# A nanobody interface with 6-carboxy-5,6,7,8-tetrahydropterin synthase

## The starting design

The starting design was a nanobody set against a helix and neighboring loops of a 6-carboxy-5,6,7,8-tetrahydropterin synthase from Planctomycetota. All structures and binding effects described here were computed, and none has been tested by experiment. Residues are numbered sequentially along each chain, not by an antibody scheme.

Target: MAAMLLTREFSFEAAHHLTKLPSGPEPVHGHTWRLNVTLEGPVQPDGMVFDFVKLGDVVEKKVLKKLDHADLNRVVANPSAERVALWVWKQLEALPLLSAVQVWECEGCSVTYRGEREKERV

Starting nanobody: EVQLVESGGGLVQAGGSLRLSCVASGIDIDLSFLAWYRQPPGNERDWVATIVQENIKYADSVKGRFTVSRDNAKNTLYLQMNSLEPEDTATYYCWDGDGDIWGQGTLVTVSS

The two are predicted to dock like this:
């Protein structure tokens, strides 16, 4: 039985800033964040693992509407790439084949979360 | 237009069972991305279970106790809830993920 990984890539613009520096709050900075959502499963009779458009609509409604053009600090506590990935996973739980969420805060800097399968540790 | 109508909620003692129904019109439930959510009093809606074609997924908190099924002839989605616990108390909604349509909800109260 062959399973395939289906990945759709997204990006969003979100601001953040550090507020506890010894010199006082720094200016708000905007970043382009990248997000990959991966589903895993067999090819269905319609020739697809899952409809890319349907996946896009779910991610738009559940994730991007809340993060894009937002201050991440108001949506995700202490918004590291790791915590953003965990938050995104929670928003996408309804996706039946969800296999991985991958988040880039910067070029070459990504975190991949694959769910809590056999572990309880972060 | 798409319409979802939940029913089957009520008061039940802990350990009991209920079967919820979601009757759909304007969509074919066999082809639809459907889910059950619940909203405990004073809380946000939590995902419970999803069915898309042959794929079924459950939240960890209900796995082994709840079962999703559908009757295509009646265009109806079901949620069989067994071994109910007080924390299962919530308004249960069915959701059409394709159109982002919600039903009105049906209240389930589990007494200890």
């Amino acid at each position: 039985m062959a399973a395939m990984l289906l990945t759709r890539e997204f990006s969003f613009e979100a601001a953040h800033h550090l507020t506890k520096l010894p010199s006082g709050p720094e200016p708000v900075h905007g970043h382009t964040w990248r997000l990959n959502v991966t589903l895993e499963g067999p090819v269905q009779p319609d020739g697809m693992v899952f409809d890319f458009v349907k996946l896009g609509d779910v991610v738009e409604k559940k994730v991007l509407k809340k993060l894009d053009h937002a201050d991440l600090n108001r949506v995700v506590a202490n918004p590291s790439a790791e915590r953003v990935a965990l938050w995104v996973w929670k928003q996408l739980e309804a996706l039946p084949l969800l296999s991985a969420v991958q988040v880039w805060e910067c070029e070459g800097c990504s975190v991949t979360y694959r769910g809590e399968r056999e572990k309880e540790r972060v | 237009e798409v319409q979802l109508v939940e029913s089957g909620g009520g008061l039940v003692q802990a350990g009991g069972s209920l079967r919820l129904s979601c009757v759909a019109s304007g969509i074919d439930i066999d082809l639809s991305f459907l889910a059950w959510y619940r909203q405990p009093p004073g809380n946000e809606r939590d995902w419970v279970a999803t069915i898309v074609q042959e794929n079924i997924k459950y939240a960890d908190s209900v796995k082994g106790r709840f079962t999703v099924s559908r009757d295509n002839a009646k265009n109806t989605l079901y949620l069989q809830m067994n071994s109910l616990e007080p924390e299962d108390t919530a308004t249960y909604y069915c959701w059409d993920g394709d159109g982002d349509i919600w039903g009105q909800g049906t209240l389930v109260t589990v007494s200890s």

At the center, binder Phe33 of CDR1 lay against target Phe50, Val58, Ala94 and Leu95. CDR2 followed the target loop from Glu93 to Leu97. Binder Thr50 hydrogen-bonded to the backbone of Ala94, and Lys57 to that of Glu93 and Leu95, while Val52 and Asn55 rested on Pro96. Framework Trp47 covered target Glu93 and Ala94. On the helix, CDR3 placed Trp95 against target Lys62 and formed a salt bridge from Asp98 to target Lys54.

Each round mutated the working design, meaning the best so far, and was compared with it.

## The Pro96 loop and the Lys61 edge

The first round made N55T in CDR2, and predicted binding was essentially unchanged. Asn55 had lain against target Pro96 and Leu97, which the shorter, branched threonine only grazed. Binder Lys57 lost both backbone hydrogen bonds, while Asp98 gained packing on target Lys54. Asparagine was retained.

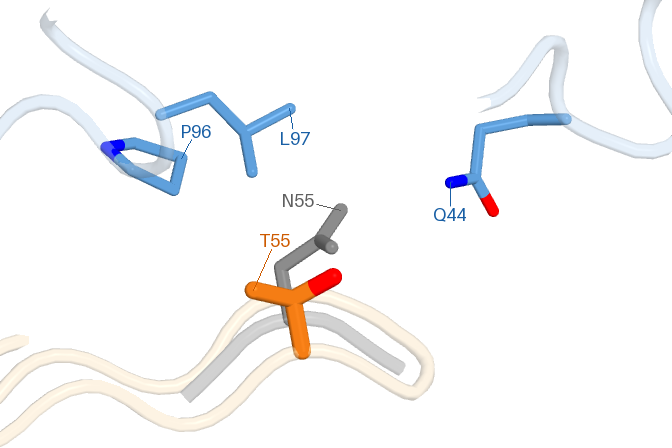
N55T near target Gln44, Pro96 and Leu97, with the old side chain gray, the new one orange and target residues blue, as in all close-ups. In every panel, a dashed line is a polar contact in that particular model; a bond that most other predictions lack is treated as absent in the text.

D100P, in CDR3, ranked worse. Asp100 had only brushed target Lys61, yet the variant could not be placed on the target with confidence. Proline removes a negative charge near that lysine and restricts the backbone, and either could have mattered.

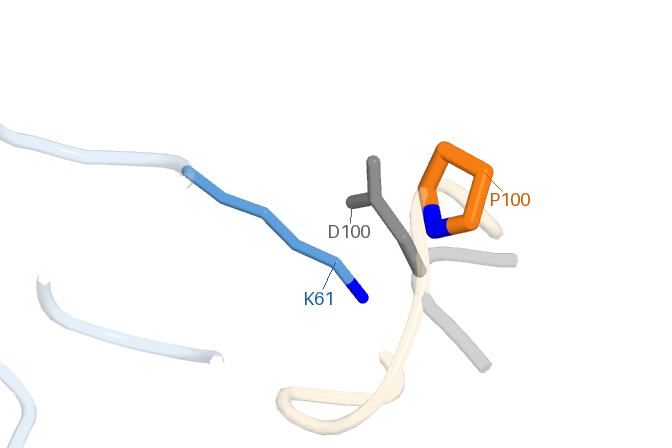
D100P beside target Lys61.

With D100F at the same position, predicted binding was reduced. Again no reliable pose replaced the light contact with target Lys61. An aromatic ring can lie along a lysine side chain, but here it apparently did not make up for the carboxylate.

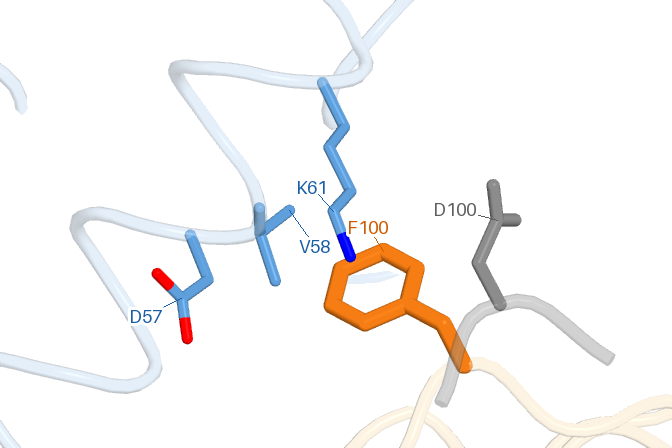
D100F with target Asp57, Val58 and Lys61.

The CDR2 pair V52I+N55D ranked far worse. Val52 had fitted against target Phe50 and Pro96, and Asn55 against Pro96 and Leu97. The variant brought extra bulk and a charge to this nonpolar patch and had no dependable pose. This round alone could not apportion the loss.

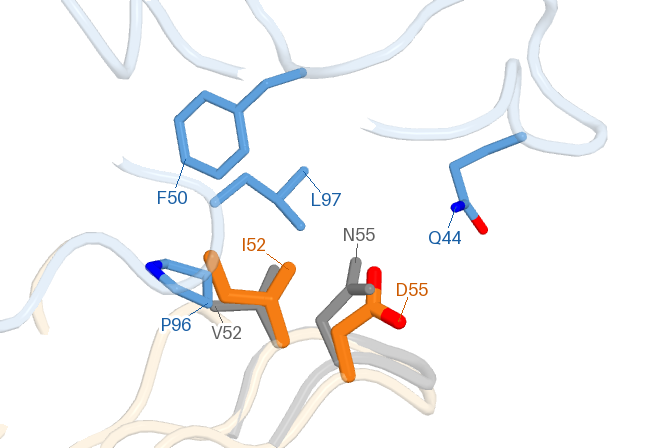
V52I+N55D laid onto the earlier design's pose, with target Gln44, Phe50, Pro96 and Leu97.

D100S greatly reduced predicted binding and left the pose uncertain. Serine is small and polar, so neither bulk nor rigidity could explain all three substitutions at this position. Their shared feature was loss of the negative charge, which suggested that Asp100 complemented the lysine-rich helix despite scarcely touching target Lys61.

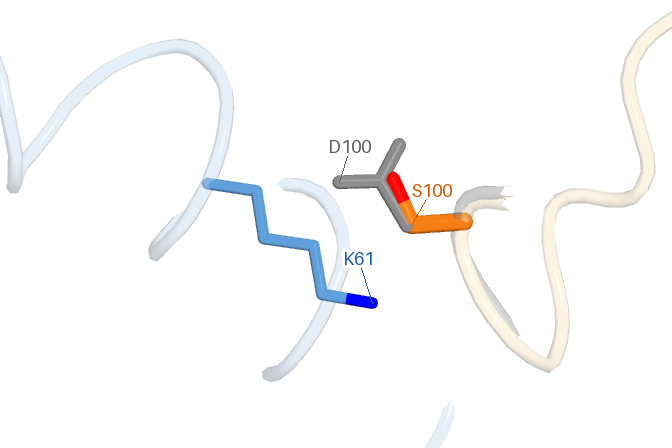
D100S laid onto the earlier design's pose, beside target Lys61.

G99K, one position earlier in CDR3, improved predicted binding and entered the working design. The lysine made as little contact with target Lys61 as the glycine had, but binder Gly97 gained a backbone hydrogen bond to that residue. Replacing a flexible glycine may have settled the loop, since the new side chain's own contacts did not explain the gain.

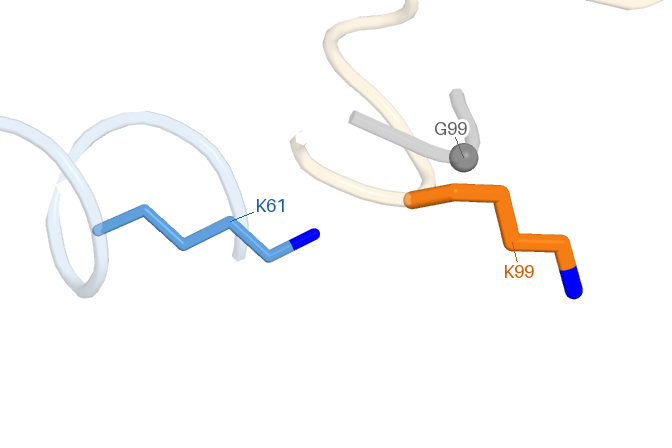
G99K beside target Lys61.

## The nonpolar center and its borders

Introducing F33P into CDR1 gave a design that ranked far worse. Phe33 had spanned target Phe50, Val58 and Leu95, linking the helix to the loops, and no confident pose was found without it. Proline probably left that surface uncovered and may also have distorted the binder's backbone.

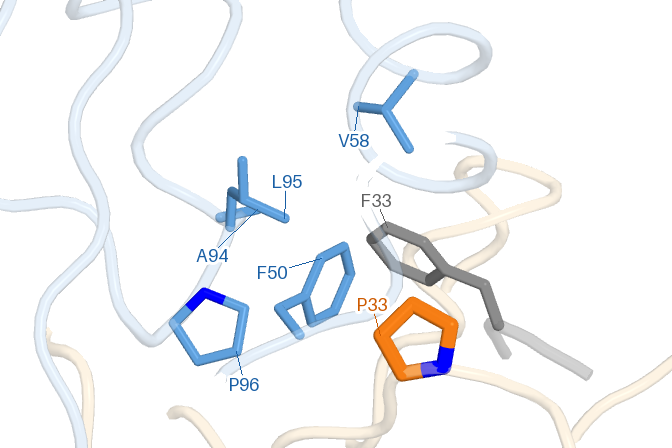
F33P with target Phe50, Val58, Ala94, Leu95 and Pro96.

Predicted binding was sharply reduced by Q53G+E54N at the tip of CDR2. Binder Gln53 and Glu54 had made only glancing contact with target Asp46 and Gln44, respectively, too little to explain why the pose became unreliable. An altered turn was one possibility, but the two mutations were not separated here.

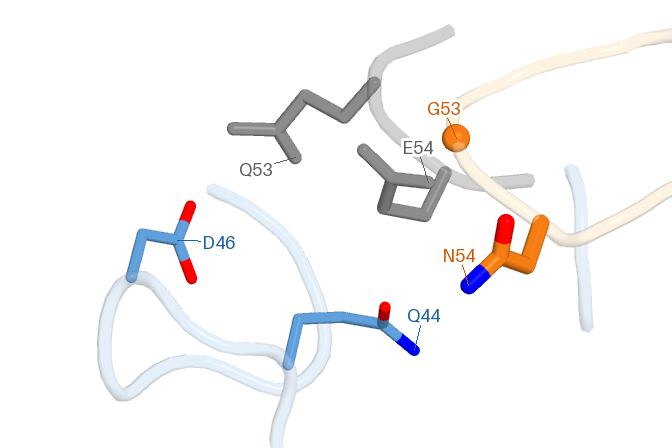
Q53G+E54N near target Gln44 and Asp46.

N55S+D98W, which changed both CDR2 and CDR3, ranked far worse. Asn55 had rested on target Pro96 and Leu97, while Asp98 had held a salt bridge to Lys54 and a backbone hydrogen bond to Lys61. The variant had no trustworthy pose. Trading an ion pair for a bulky ring was a plausible cause, although the smaller serine may have contributed.

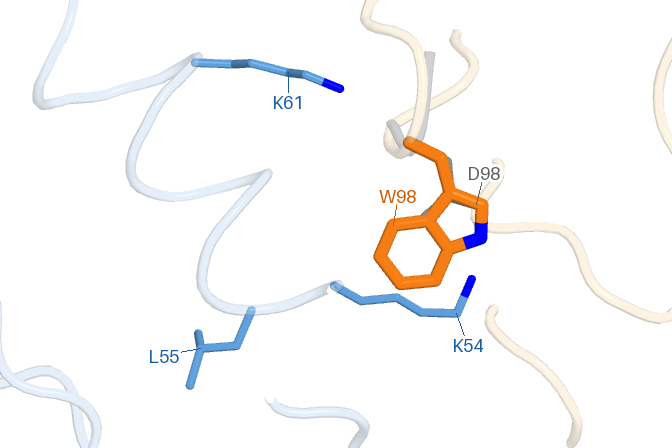
D98W laid onto the earlier design's pose, with target Lys54, Leu55 and Lys61.

Taken alone, N55D also reduced predicted binding by a large margin, and the complex could not be modeled with confidence. Aspartate is almost the same shape as asparagine, so charge was the likely difficulty. Target Pro96 and Leu97 offer a carboxylate nothing in return for the water it would shed.

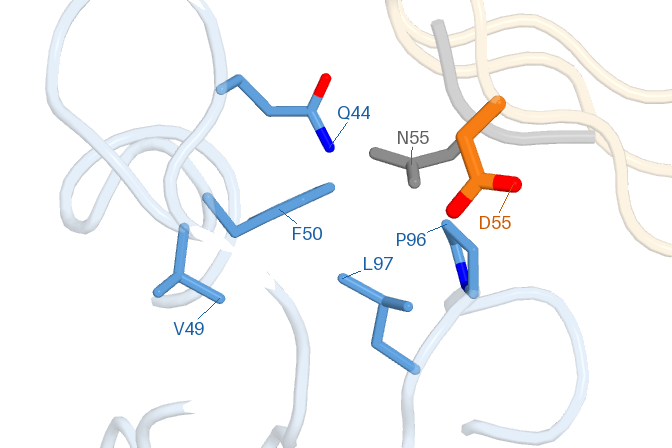
N55D laid onto the earlier design's pose, with target Gln44, Val49, Phe50, Pro96 and Leu97.

## The helix face and the Phe50–Pro96 patch

G97Y, in CDR3, ranked worse. Gly97 had offered only its backbone hydrogen bond to target Lys61, whereas tyrosine lay across Asp57, Val58 and Lys61 and hydrogen-bonded to the backbone of the first two. Binder Phe33, Thr50 and Glu54 also gained contacts. However, binder Leu31 lost its backbone hydrogen bond to target Lys54, and both Tyr37 and Trp95 lost hold of target Lys62. The ring seemed to win its place by displacing its neighbors.

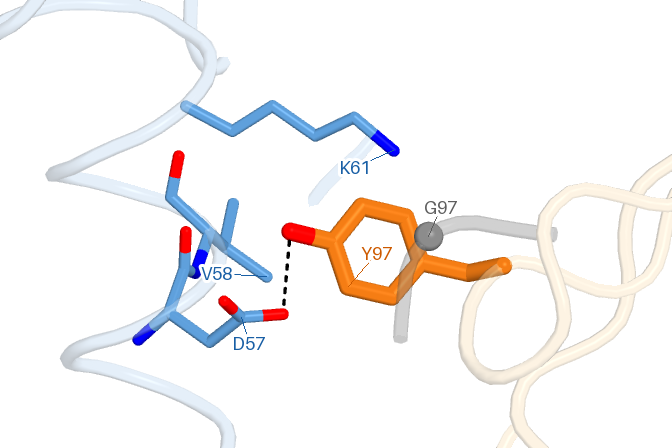
G97Y with target Asp57, Val58 and Lys61.

The single CDR2 mutation V52I greatly reduced predicted binding. Isoleucine adds just one carbon to the valine that had sat against target Phe50 and Pro96, yet no reliable pose remained, suggesting a tight space. Each half of the earlier V52I+N55D pair had now proved damaging alone.

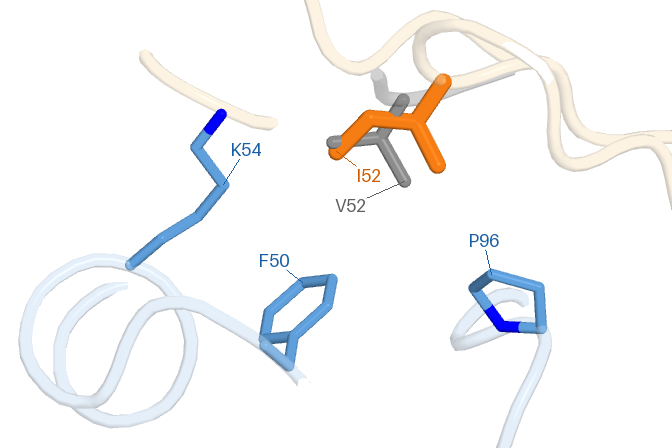
V52I with target Phe50, Lys54 and Pro96.

G97L improved predicted binding and was carried forward alongside G99K. Leucine kept the glycine's backbone hydrogen bond to target Lys61 and added packing on Asp57, Val58 and Lys61. Binder Phe33 and Thr50 both gained contact with target Pro96. There were costs, as binder Asp98 lost its backbone hydrogen bond to Lys61 and came near the like-charged target Asp57. Unlike tyrosine, though, leucine preserved the contacts with Lys62, apparently filling the space without crowding it.

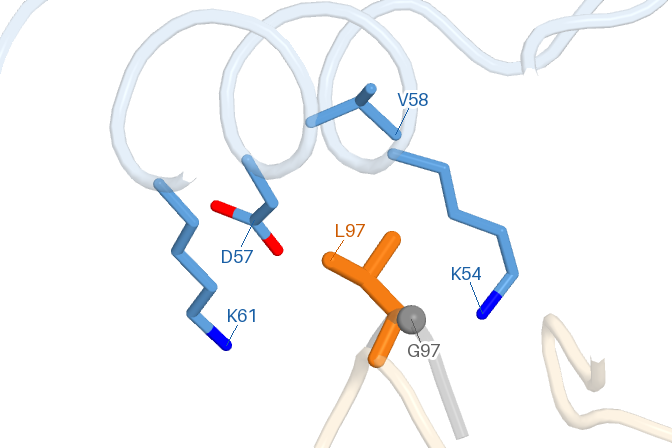
G97L with target Lys54, Asp57, Val58 and Lys61.

The combination V52L+D100E ranked far worse. In CDR2, leucine kept valine's contact with target Phe50 but lost Pro96. In CDR3, glutamate packed on target Lys61, as Asp100 by then did, and added a salt bridge to it, while binder Leu97 lost its packing on Asp57 and Lys61. The isoleucine result made poor fit at position 52 the likelier cause, though leucine was not tested alone.

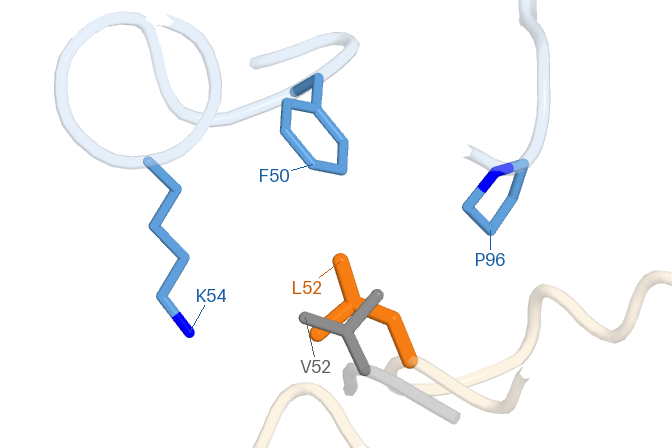
V52L with target Phe50, Lys54 and Pro96.

T50M, at the base of CDR2, severely reduced predicted binding and yielded no convincing pose. Thr50 had hydrogen-bonded to the backbone of target Ala94 and lain against Pro96. Methionine has no hydroxyl and is considerably longer, so it probably both removed that bond and crowded the loop.

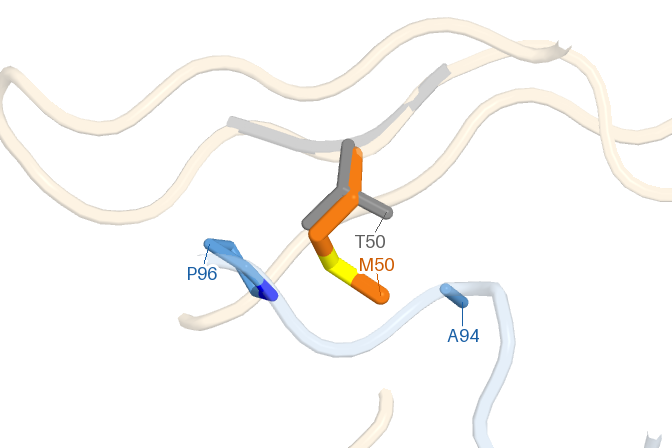
T50M laid onto the earlier design's pose, with target Ala94 and Pro96.

## The margins of the interface

S32D+D100E ranked better and became part of the working design. In CDR1, Asp32 only skimmed target Lys54, as serine had. In CDR3, Glu100 retained the packing on target Lys61 and reached Lys65 to form a salt bridge. Binder Phe33 exchanged contact with target Phe50 for Ala94, and binder Leu97 lost contact with target Asp57. Both mutations placed carboxylates near lysines, and the new bridge was an attractive explanation, but neither could be credited separately.

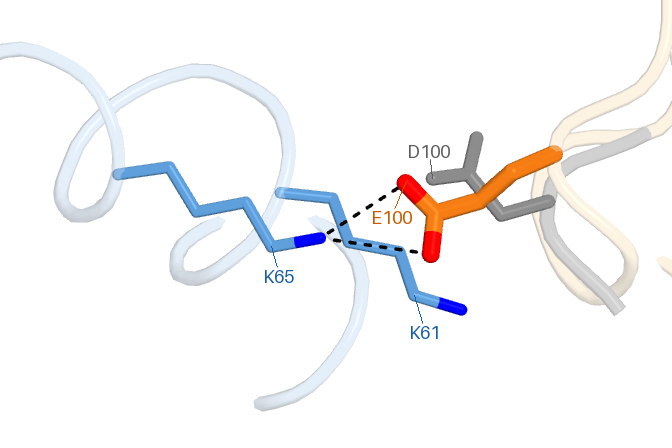
D100E with target Lys61 and Lys65.

N55L left predicted binding about where it was, and was not adopted. Leucine kept asparagine's contacts with target Pro96 and Leu97 and also reached Phe50. The position thus accepted a nonpolar residue, but the extra contact brought no clear return.

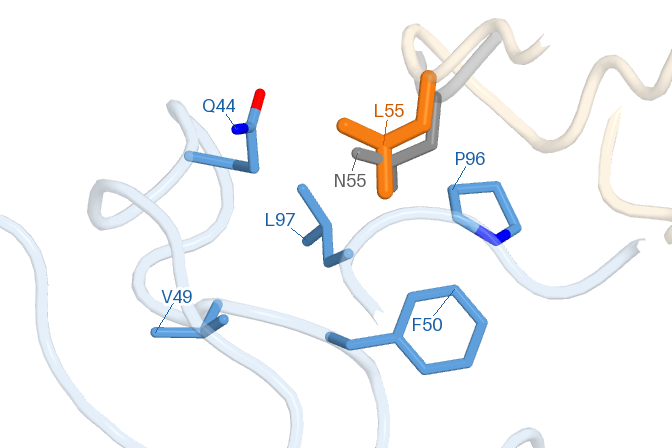
N55L with target Gln44, Val49, Phe50, Pro96 and Leu97.

Q53G+N55L likewise ranked level with the working design, which was kept. Leu55 again lay on target Phe50, Pro96 and Leu97, and neither glutamine nor glycine at position 53 touched the target consistently. This tolerance of glycine pointed to E54N in the earlier Q53G+E54N loss, although the surrounding sequence had since changed.

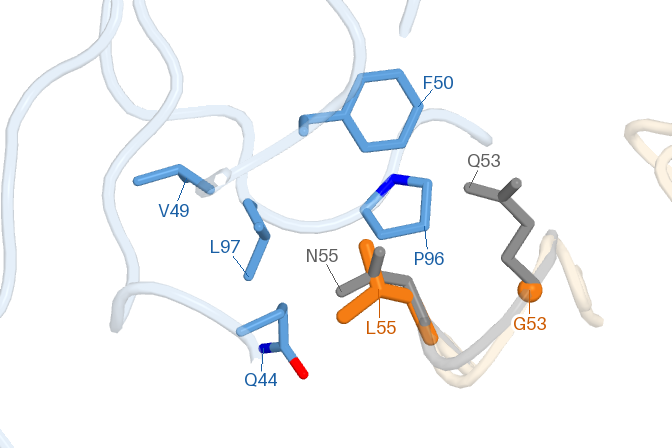
Q53G+N55L with target Gln44, Val49, Phe50, Pro96 and Leu97.

## What the target favors

The best design overall carried S32D+G97L+G99K+D100E. It ranked far better than the start, and its interface was predicted with moderate confidence.

Final nanobody: EVQLVESGGGLVQAGGSLRLSCVASGIDIDLDFLAWYRQPPGNERDWVATIVQENIKYADSVKGRFTVSRDNAKNTLYLQMNSLEPEDTATYYCWDLDKEIWGQGTLVTVSS

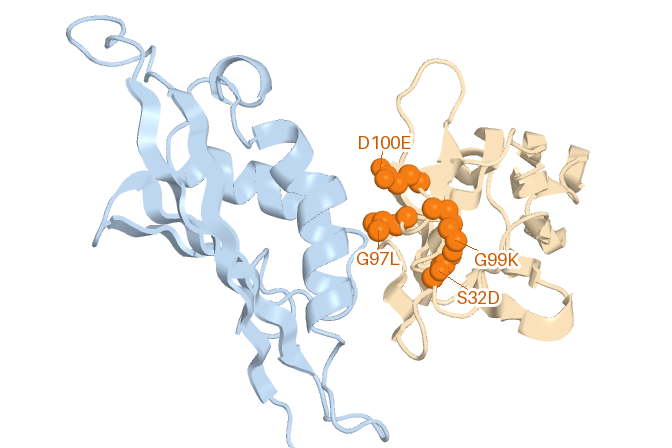
The whole final complex, with the target pale blue, the binder pale orange and side chains that differ from the start as orange spheres.

On the target's loops, the predictions favored a close fit and preservation of the starting residues. The binder's central aromatic Phe33 covered target Val58 and Ala94 through Pro96, the short hydroxyl-bearing Thr50 bonded to the Ala94 backbone, and the small nonpolar Val52 fitted against Phe50 and Pro96. Binder Trp47 and Lys57 completed this surface but were never varied. Position 55 was more permissive, accepting the uncharged asparagine, threonine and leucine.

On the helix, the predictions favored an aliphatic side chain at binder position 97 to cover target Val58 and Lys61, with Tyr37 and Trp95 left in contact with target Lys62. Acidic residues at binder positions 98 and 100 met target Lys54 and Lys65, although the support for Asp98, and for glutamate over aspartate at 100, came from paired mutations, as did that for Asp32. Lysine was preferred to glycine at 99, probably for an indirect reason.

The changes to avoid, by these predictions, were proline at binder position 33, methionine at 50, greater bulk at 52, negative charge at 55, tyrosine at 97 and loss of the acid at 100. Added contacts were most promising when they left the neighboring anchors in place.